Substitutions in a nanobody against a RelE/ParE family toxin

The surface this nanobody covers on its target, a RelE/ParE family toxin of a type II toxin-antitoxin system from Gammaproteobacteria, is mostly helical, with stretches of strand and loop alongside. All structures and all effects on binding described here are computed by a model, and none is measured in a laboratory.

Target sequence: MRIFKTSHFSKWANKEGLSDETLLLAVSEIESGLVDADLGGNVYKKRVATNNRGKSGGSRTLLAYKAGNKAFFVYGFAKNARSNVTQIELKALKALAKELLIYSNKELVNAITYGEIVEVLQND

Starting nanobody sequence: QVQLVESGGGLVQAGGSLRLSCAASGRTFRLYNTGWFRQAPGKEREFVAAINSLFGSTYYADSVKGRFTISRDNAKNTVYLQMNSLKPEDTAVYYCAAVLAFGGPVPSPDDYRYWGQGTQVTVSS

Here is the predicted structure of the unmutated complex.
Amino acid sequence: MRIFKTSHFSKWANKEGLSDETLLLAVSEIESGLVDADLGGNVYKKRVATNNRGKSGGSRTLLAYKAGNKAFFVYGFAKNARSNVTQIELKALKALAKELLIYSNKELVNAITYGEIVEVLQND
Amino acid sequence: QVQLVESGGGLVQAGGSLRLSCAASGRTFRLYNTGWFRQAPGKEREFVAAINSLFGSTYYADSVKGRFTISRDNAKNTVYLQMNSLKPEDTAVYYCAAVLAFGGPVPSPDDYRYWGQGTQVTVSS
């Protein structure tokens, strides 16, 4: 499984204290069908807790595109900041998911080189 | 994955108009939010306008609202900035920039990953 963050998501996750280890666990759970919602179009909603205890009771909701051997984290929010994505946002997420999940290895390498996405390093 | 080339800059009198073009290459351009930024000498690059790639929603800095219009022609892979009622303070190098869609257009230059070379706009009083 190859796991990526958009650079925008990566910046947000760092501010929120979300580790790559938390993202790896979230993808493992999504692979097992343990999701908070299946939004269709290979888009999944997953709630995670932060390791930052100063935000107790504040979970983070992550939106991930997942199909085959790839997953992309593209959006996240604190539960107290908003309750959900709009129907308009969801439609856009599904369109984006369709394109990102068919990226070739060359397209992925280029996107990483330009800092557009970051690969989550896994223990190999 | 996207290359951007600006054109349409030049010298214009205050109150005049210019139309900037940003030609894009790359088969995934429609996945990119696109924006215009500007930088006057000795100042930081500042947000001007952005357009969401999927919905066409537009966003403007307060200093240009009502005077500038961003638009997009997907058939030509081109984004435009129509600048009307130009003022001397609009003098700057104008840059086209792109970032992968979603997360919304953001005013910060730090969020954009692909940049054009810039085109000079000079507004004389």

Residues are numbered sequentially along each chain, without an antibody numbering scheme. Each design modifies the best one so far, called the reference, and is compared with it. Substitutions always belong to the binder. The first reference is the starting nanobody, which the model cannot place reliably on the toxin, so its contacts are unknown.

What happens with R27Y+G103T, which puts an aromatic ring in CDR1 and a branched side chain in CDR3? The design underperforms in silico. Its placement remains uncertain, so contacts cannot explain the result.

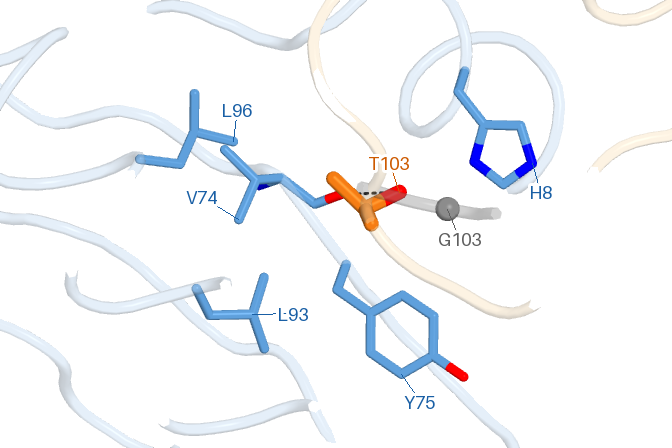
Close-up of G103T with target His8, Val74, Tyr75, Leu93 and Leu96, showing the old side chain in gray, the new one in orange and target residues in blue. Each close-up shows one of several predicted models, with close polar atoms joined by dashes; a bond that most other predictions lack is treated as absent in the text.

How does R30E+L31G fare, reversing a charge in CDR1 and removing the neighboring side chain? The calculation disfavors it. Glycine offers less nonpolar surface and more flexibility than leucine, but without a dependable pose neither substitution can be blamed.

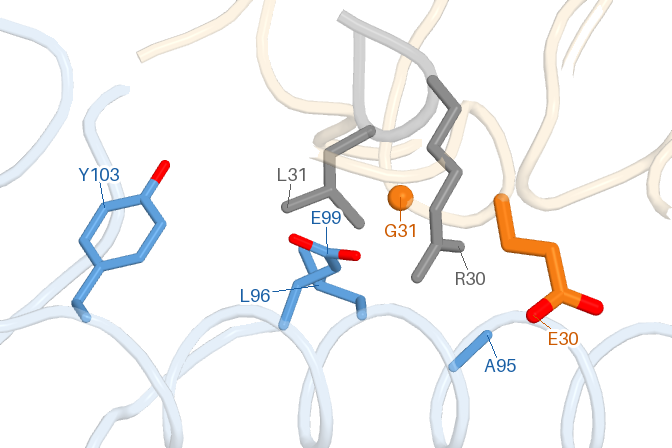
R30E+L31G is shown with target Ala95, Leu96, Glu99 and Tyr103.

What about R30S+L54P, with a small polar residue in CDR1 and a backbone-restricting proline in CDR2? The pair is predicted to be harmless but no help. The binding position stays unresolved, and the reference is kept.

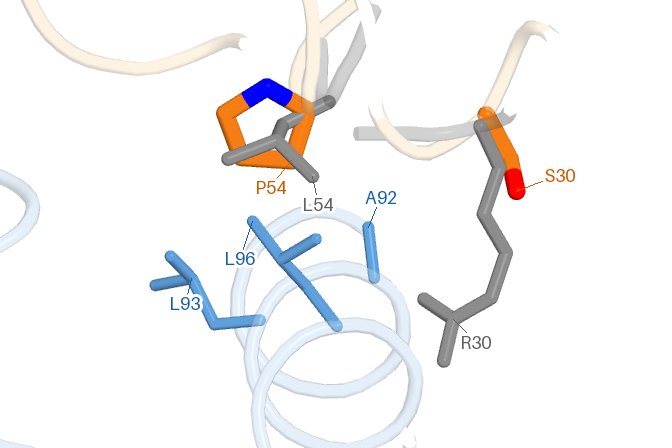
L54P+R30S appears with target Ala92, Leu93 and Leu96, the old binder laid onto the new pose.

What follows from Y32A+V106N, which removes a CDR1 ring and makes a CDR3 position polar? The modelled interaction gets weaker. Both substitutions give up nonpolar surface, though no trustworthy complex shows whether that is the cause.

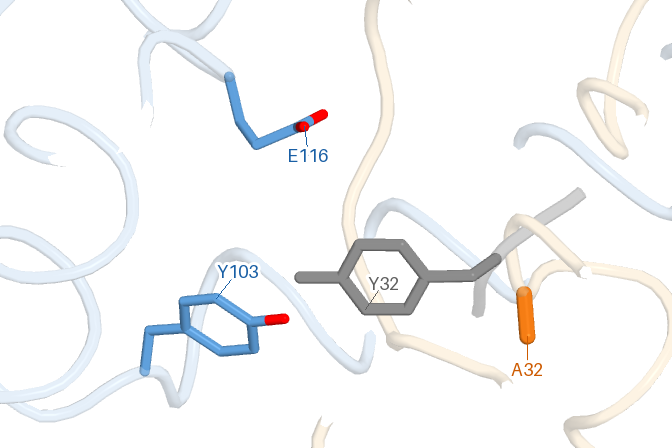
Y32A is drawn with target Tyr103 and Glu116.

How does T28I+Y32D compare, adding a hydrophobic residue and an acid to CDR1? It is predicted to be harmful, and the model still cannot settle on a placement. Binder Tyr32 has now been replaced in two disfavored designs, each with a second substitution.

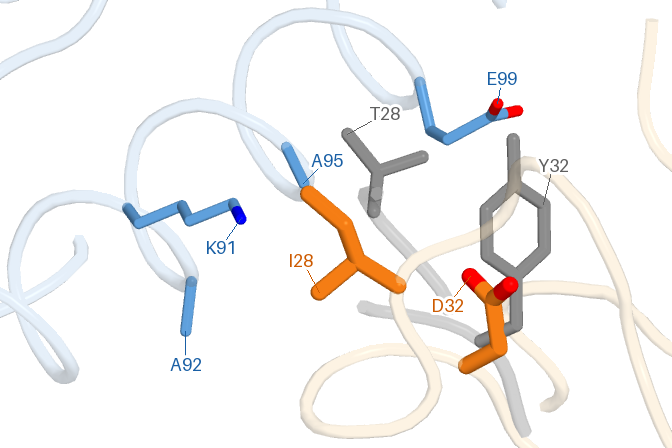
T28I+Y32D is shown with target Lys91, Ala92, Ala95 and Glu99, the old binder laid onto the new pose.

What does R27Y+G103Y do, with a tyrosine in both CDR1 and CDR3? This design underperforms in silico and yields no reliable contacts. It shares R27Y with the first design, so the result says little about position 103 alone.

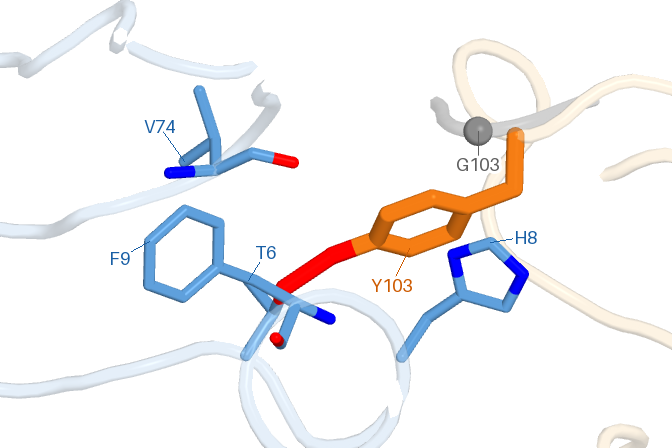
G103Y appears with target Thr6, His8, Phe9 and Val74.

What is the effect of R27K+F102Y, which keeps the positive charge in CDR1 and adds a hydroxyl to a CDR3 ring? The modelled interaction is essentially unchanged, and its geometry remains uncertain. Both substitutions preserve most of the original chemistry, which may be why. Neither is kept.

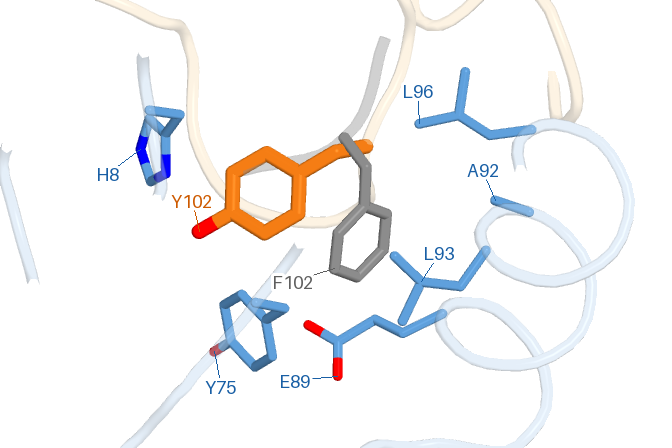
F102Y is drawn with target His8, Tyr75, Glu89, Ala92, Leu93 and Leu96.

And R27V+L100I, which removes that CDR1 charge and reshapes a hydrophobic CDR3 residue? The calculation disfavors it, again without a credible pose. All three designs lacking a positive charge at binder position 27 have fallen behind, a hint that the charge matters, although it is never tested alone.

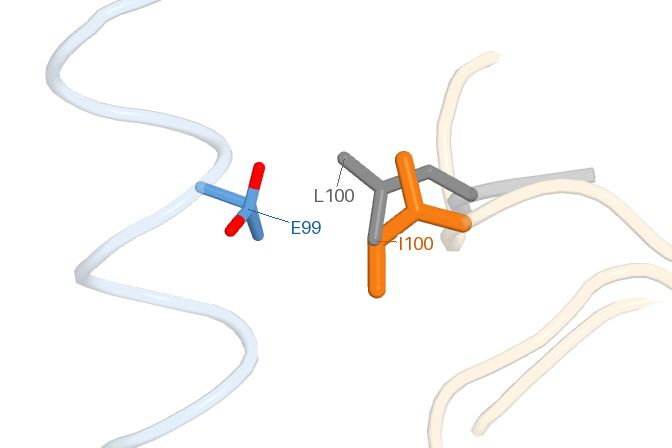
L100I is shown with target Glu99, the old binder laid onto the new pose.

What comes of Y32R+D111Y, which adds a positive charge to CDR1 and removes a negative one from CDR3? The modelled interaction gets weaker. No dependable contacts are available to explain it, and the starting nanobody remains the reference.

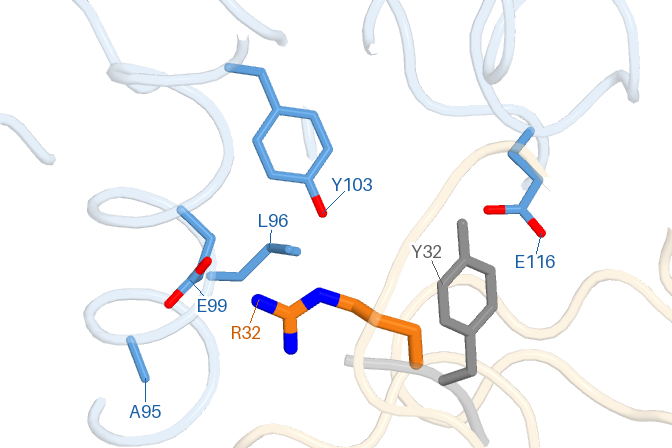
Y32R appears with target Ala95, Leu96, Glu99, Tyr103 and Glu116.

How does F102L+P107V fare, exchanging a CDR3 phenylalanine and proline for aliphatic residues? It outperforms the start in silico and becomes the reference. The nanobody now has a credible pose, with its Leu102 nestled against target Val74, Tyr75, Leu93 and Leu96, a hydrophobic patch where strand and helix meet. Binder Val107 makes no lasting contact with the toxin. Leucine may fit the patch well, or losing the proline may let the loop rearrange; the two cannot be separated.

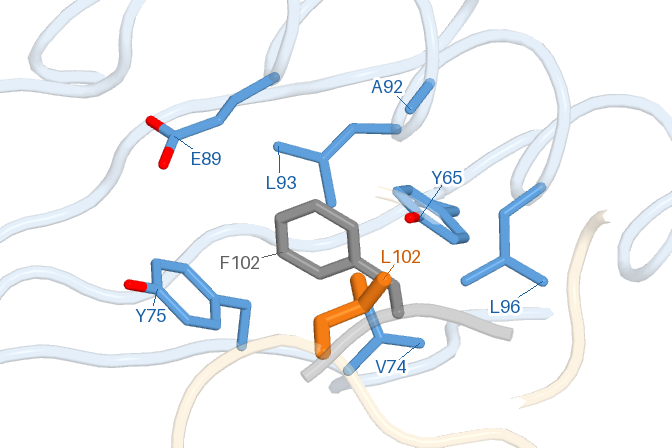
F102L is drawn with target Tyr65, Val74, Tyr75, Glu89, Ala92, Leu93 and Leu96.

What happens with L102Y+R113K in CDR3? Binder Leu102 occupies that hydrophobic patch, while Arg113 hydrogen-bonds to the backbone of target Gly115 and rests against Gly115 and Glu116. The calculation shows no clear preference, so the reference stands. Tyr102 lies against target His8 and Trp12 instead, Lys113 keeps only a contact with Gly115, and binder Ala101 leaves target His8. The new ring contacts may offset what is lost.

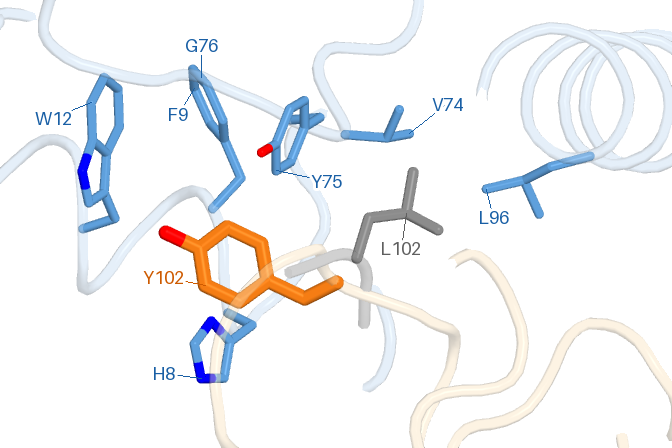
L102Y is shown with target His8, Phe9, Trp12, Val74, Tyr75 and Leu96.

What about L100N+L102V? In the reference, binder Leu100 touches target Leu96 and Glu116, and Leu102 sits in the patch. The modelled interaction gets much weaker, and the pose is no longer reliable. A polar asparagine is probably a poor partner for target Leu96, and the shorter valine may add to the loss, but neither is tested separately.

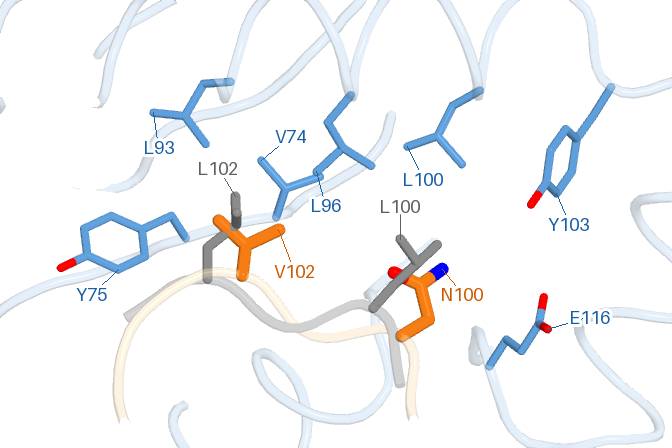
L102V+L100N appears with target Val74, Tyr75, Leu93, Leu96, Leu100, Tyr103 and Glu116.

How does R30L+F55N compare? Binder Arg30 in CDR1 only grazes target Ala95, whereas Phe55 in CDR2 leans on target Tyr75 and Glu89. The pair is predicted to be harmful, and the model again loses a dependable placement. Removing the ring is the likelier cause, since it has more contact to lose, though R30L may contribute.

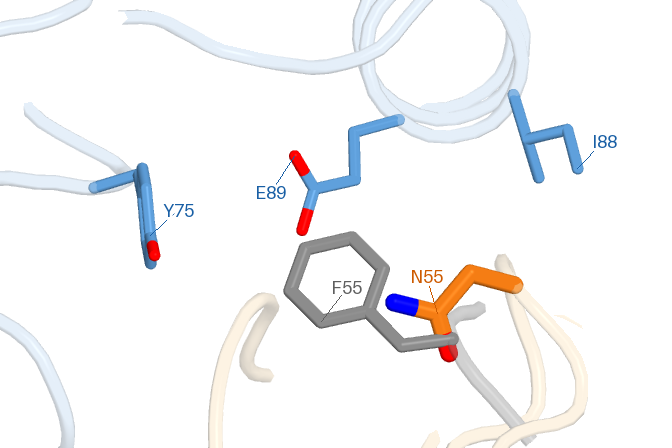
F55N is drawn with target Tyr75, Ile88 and Glu89.

What does L31I+L102M do? Binder Leu31 in CDR1 lies along target Ala95, Leu96 and Glu99, and Leu102 fills the patch. These substitutions are predicted to be harmless, with no gain, and are not kept. Ile31 retains target Leu96 and Glu99, while Met102 touches His8, which binder Ala101 releases. Binder Gln1, Arg27 and Leu54 pick up target Asn110, Tyr103 and Leu93, respectively. Gains and losses seem to balance.

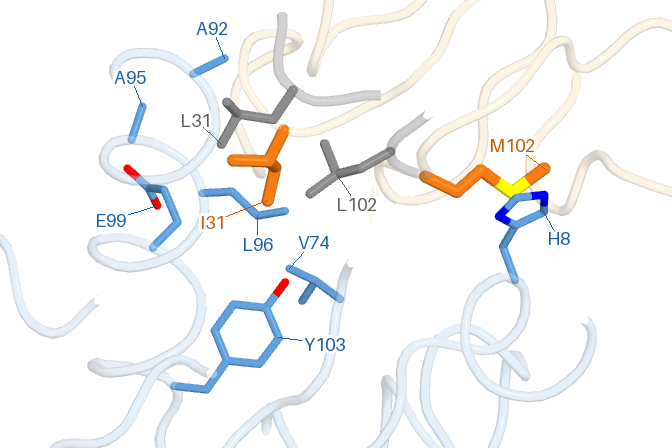
L102M+L31I is shown with target His8, Val74, Ala92, Ala95, Leu96, Glu99 and Tyr103.

What follows from T28A+R113N? Binder Thr28 in CDR1 just brushes target Glu99, and Arg113 holds the Gly115 backbone while touching Glu116. The calculation strongly favors this design, which becomes the reference. Ala28 settles against target Glu99. Asn113 hydrogen-bonds to target Ser7 and to the backbone of Tyr114 and Gly115, and still touches Glu116. In the framework, binder Gln1 gains hydrogen bonds to target Tyr103 and Asn110 and a contact with Glu107. The two smaller side chains may permit a closer approach, with the asparagine amide well suited to exposed backbone groups, but they share the credit.

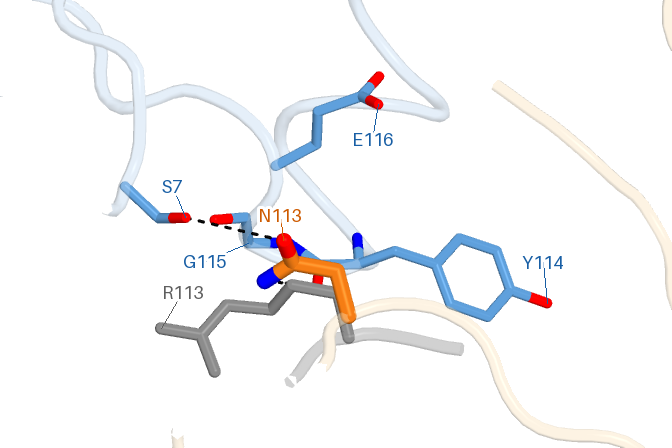
R113N appears with target Ser7, Tyr114, Gly115 and Glu116.

What is the effect of F55Y+L102T? In this reference, binder Phe55 rests on target Ile88, and Leu102 on Val74, Leu93 and Leu96. The modelled interaction gets stronger, and both substitutions are carried forward. Thr102 hydrogen-bonds to target His8, Tyr55 lightly touches Thr86, Ile88 and Glu89, and binder Leu54 gains contacts with Ile88 and Glu89. The new polar contact and the shift in CDR2 may outweigh the lost packing. Evidently position 102 need not fill the hydrophobic patch.

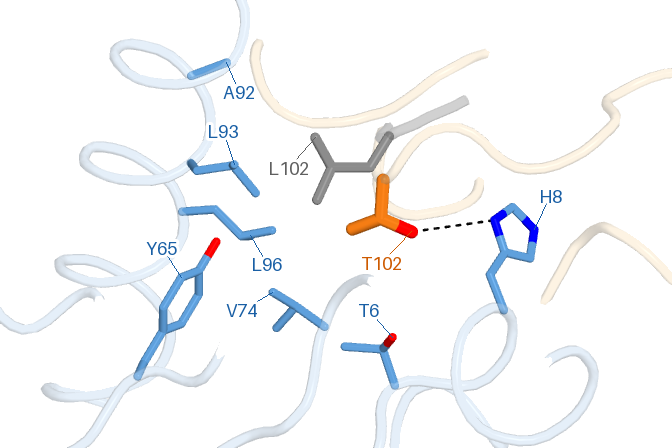
L102T is drawn with target Thr6, His8, Tyr65, Val74, Ala92, Leu93 and Leu96.

How does L54V+G103F fare? Binder Leu54 in CDR2 touches target Ile88, Glu89 and Ala92, while Gly103 in CDR3 has no persistent partner. The pair is predicted to be helpful and gives a new reference. Val54 keeps only Ala92, and Phe103 presses against target Tyr75, Glu89 and Leu93. Binder Tyr55 now hydrogen-bonds to target Thr86 and lies against Glu89, and Thr102 gains packing with His8. The new ring plausibly covers part of the patch that leucine vacated, with valine making room nearby. Tyrosine at 103 was in a disfavored design earlier, but alongside R27Y and with different neighbors, so any benefit from a ring may depend on context.

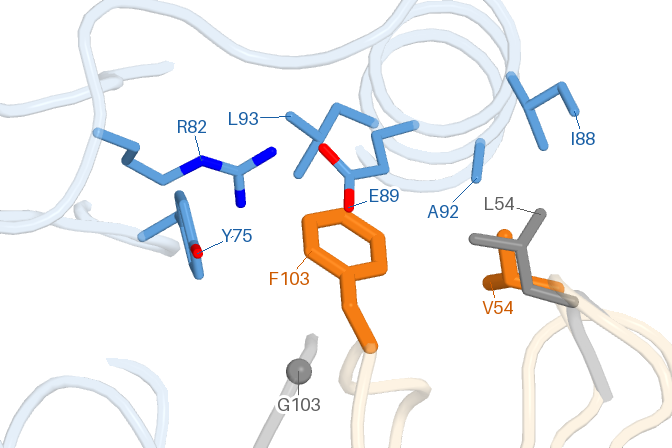
L54V+G103F is shown with target Tyr75, Arg82, Ile88, Glu89, Ala92 and Leu93.

What comes of L31F+Y32F in CDR1? Binder Leu31 contacts target Ala95, Leu96 and Glu99, and Tyr32 both touches and hydrogen-bonds to target Glu116. The design underperforms in silico and is set aside. Phe31 keeps the same partners, but Phe32, lacking a hydroxyl, touches Glu116 without the hydrogen bond. Binder Leu100 trades target Leu96 for Thr6, binder Gln1 gains a backbone hydrogen bond to Glu116, and Asn113 moves against target Gly115. The missing hydroxyl is a plausible cause, consistent with every other replacement of Tyr32, although the bulkier Phe31 may also disturb the packing.

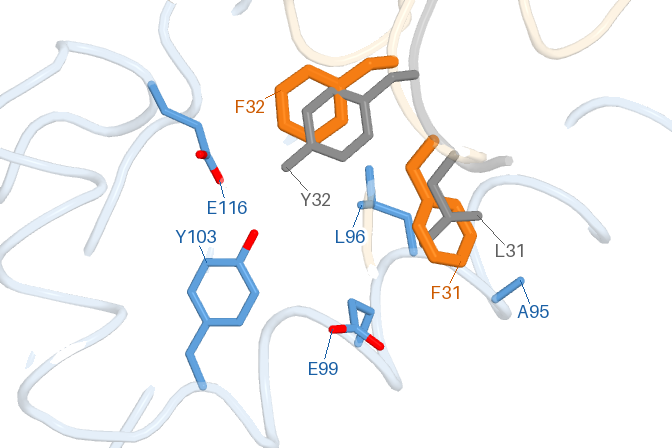
L31F+Y32F appears with target Ala95, Leu96, Glu99, Tyr103 and Glu116.

The best design overall is the reference established by L54V+G103F. Relative to the start it carries T28A+L54V+F55Y+F102T+G103F+P107V+R113N. It far outperforms the starting nanobody in silico, and its interface is predicted with confidence.

Final nanobody sequence: QVQLVESGGGLVQAGGSLRLSCAASGRAFRLYNTGWFRQAPGKEREFVAAINSVYGSTYYADSVKGRFTISRDNAKNTVYLQMNSLKPEDTAVYYCAAVLATFGPVVSPDDYNYWGQGTQVTVSS

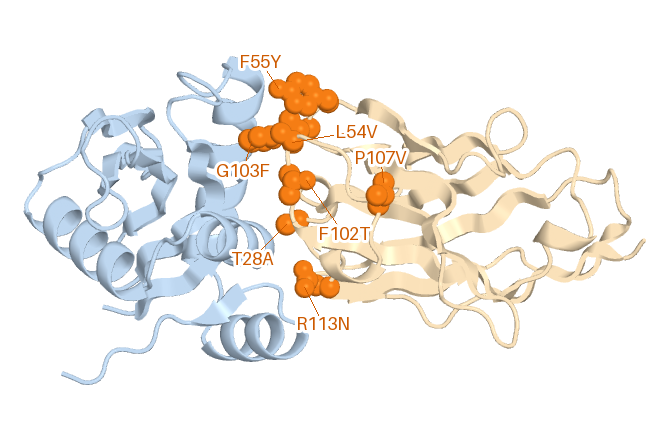
The whole final complex has the target in pale blue, the binder in pale orange and the side chains that differ from the start as orange spheres.

On this toxin, the predictions favor nonpolar cover along the helix face from Ile88 to Leu96 and over the adjacent Tyr75. Binder Leu31 and Leu100 meet target Leu96, a compact Val54 meets Ala92, and the Phe103 ring spans Tyr75, Glu89 and Leu93. Binder Tyr55 combines packing on target Ile88 with hydrogen bonds to Thr86 and Glu89. Position 102 accepts several kinds of side chain, with threonine beside target His8 in the best design.

Around that center, the predictions favor matched polar groups. Binder Arg27 forms salt bridges with target Glu99 and Glu107, next to a small Ala28. The binder's Tyr32 and Tyr114 hydrogen-bond to target Glu116, and Asn113 bonds to target Ser7 and the backbone of target Tyr114 and Gly115. Binder Asp111 forms a salt bridge with target Lys11, which also bonds to the backbone of binder Asp110, while binder Gln1 engages target Tyr103, Glu107 and Asn110.

The calculation disfavors designs that remove the positive charge at binder position 27, replace Tyr32 or Asp111, strip the side chain from 31, or put asparagine at 55 or 100. Because every substitution came with a partner, these are patterns to be wary of and not proven single-residue effects.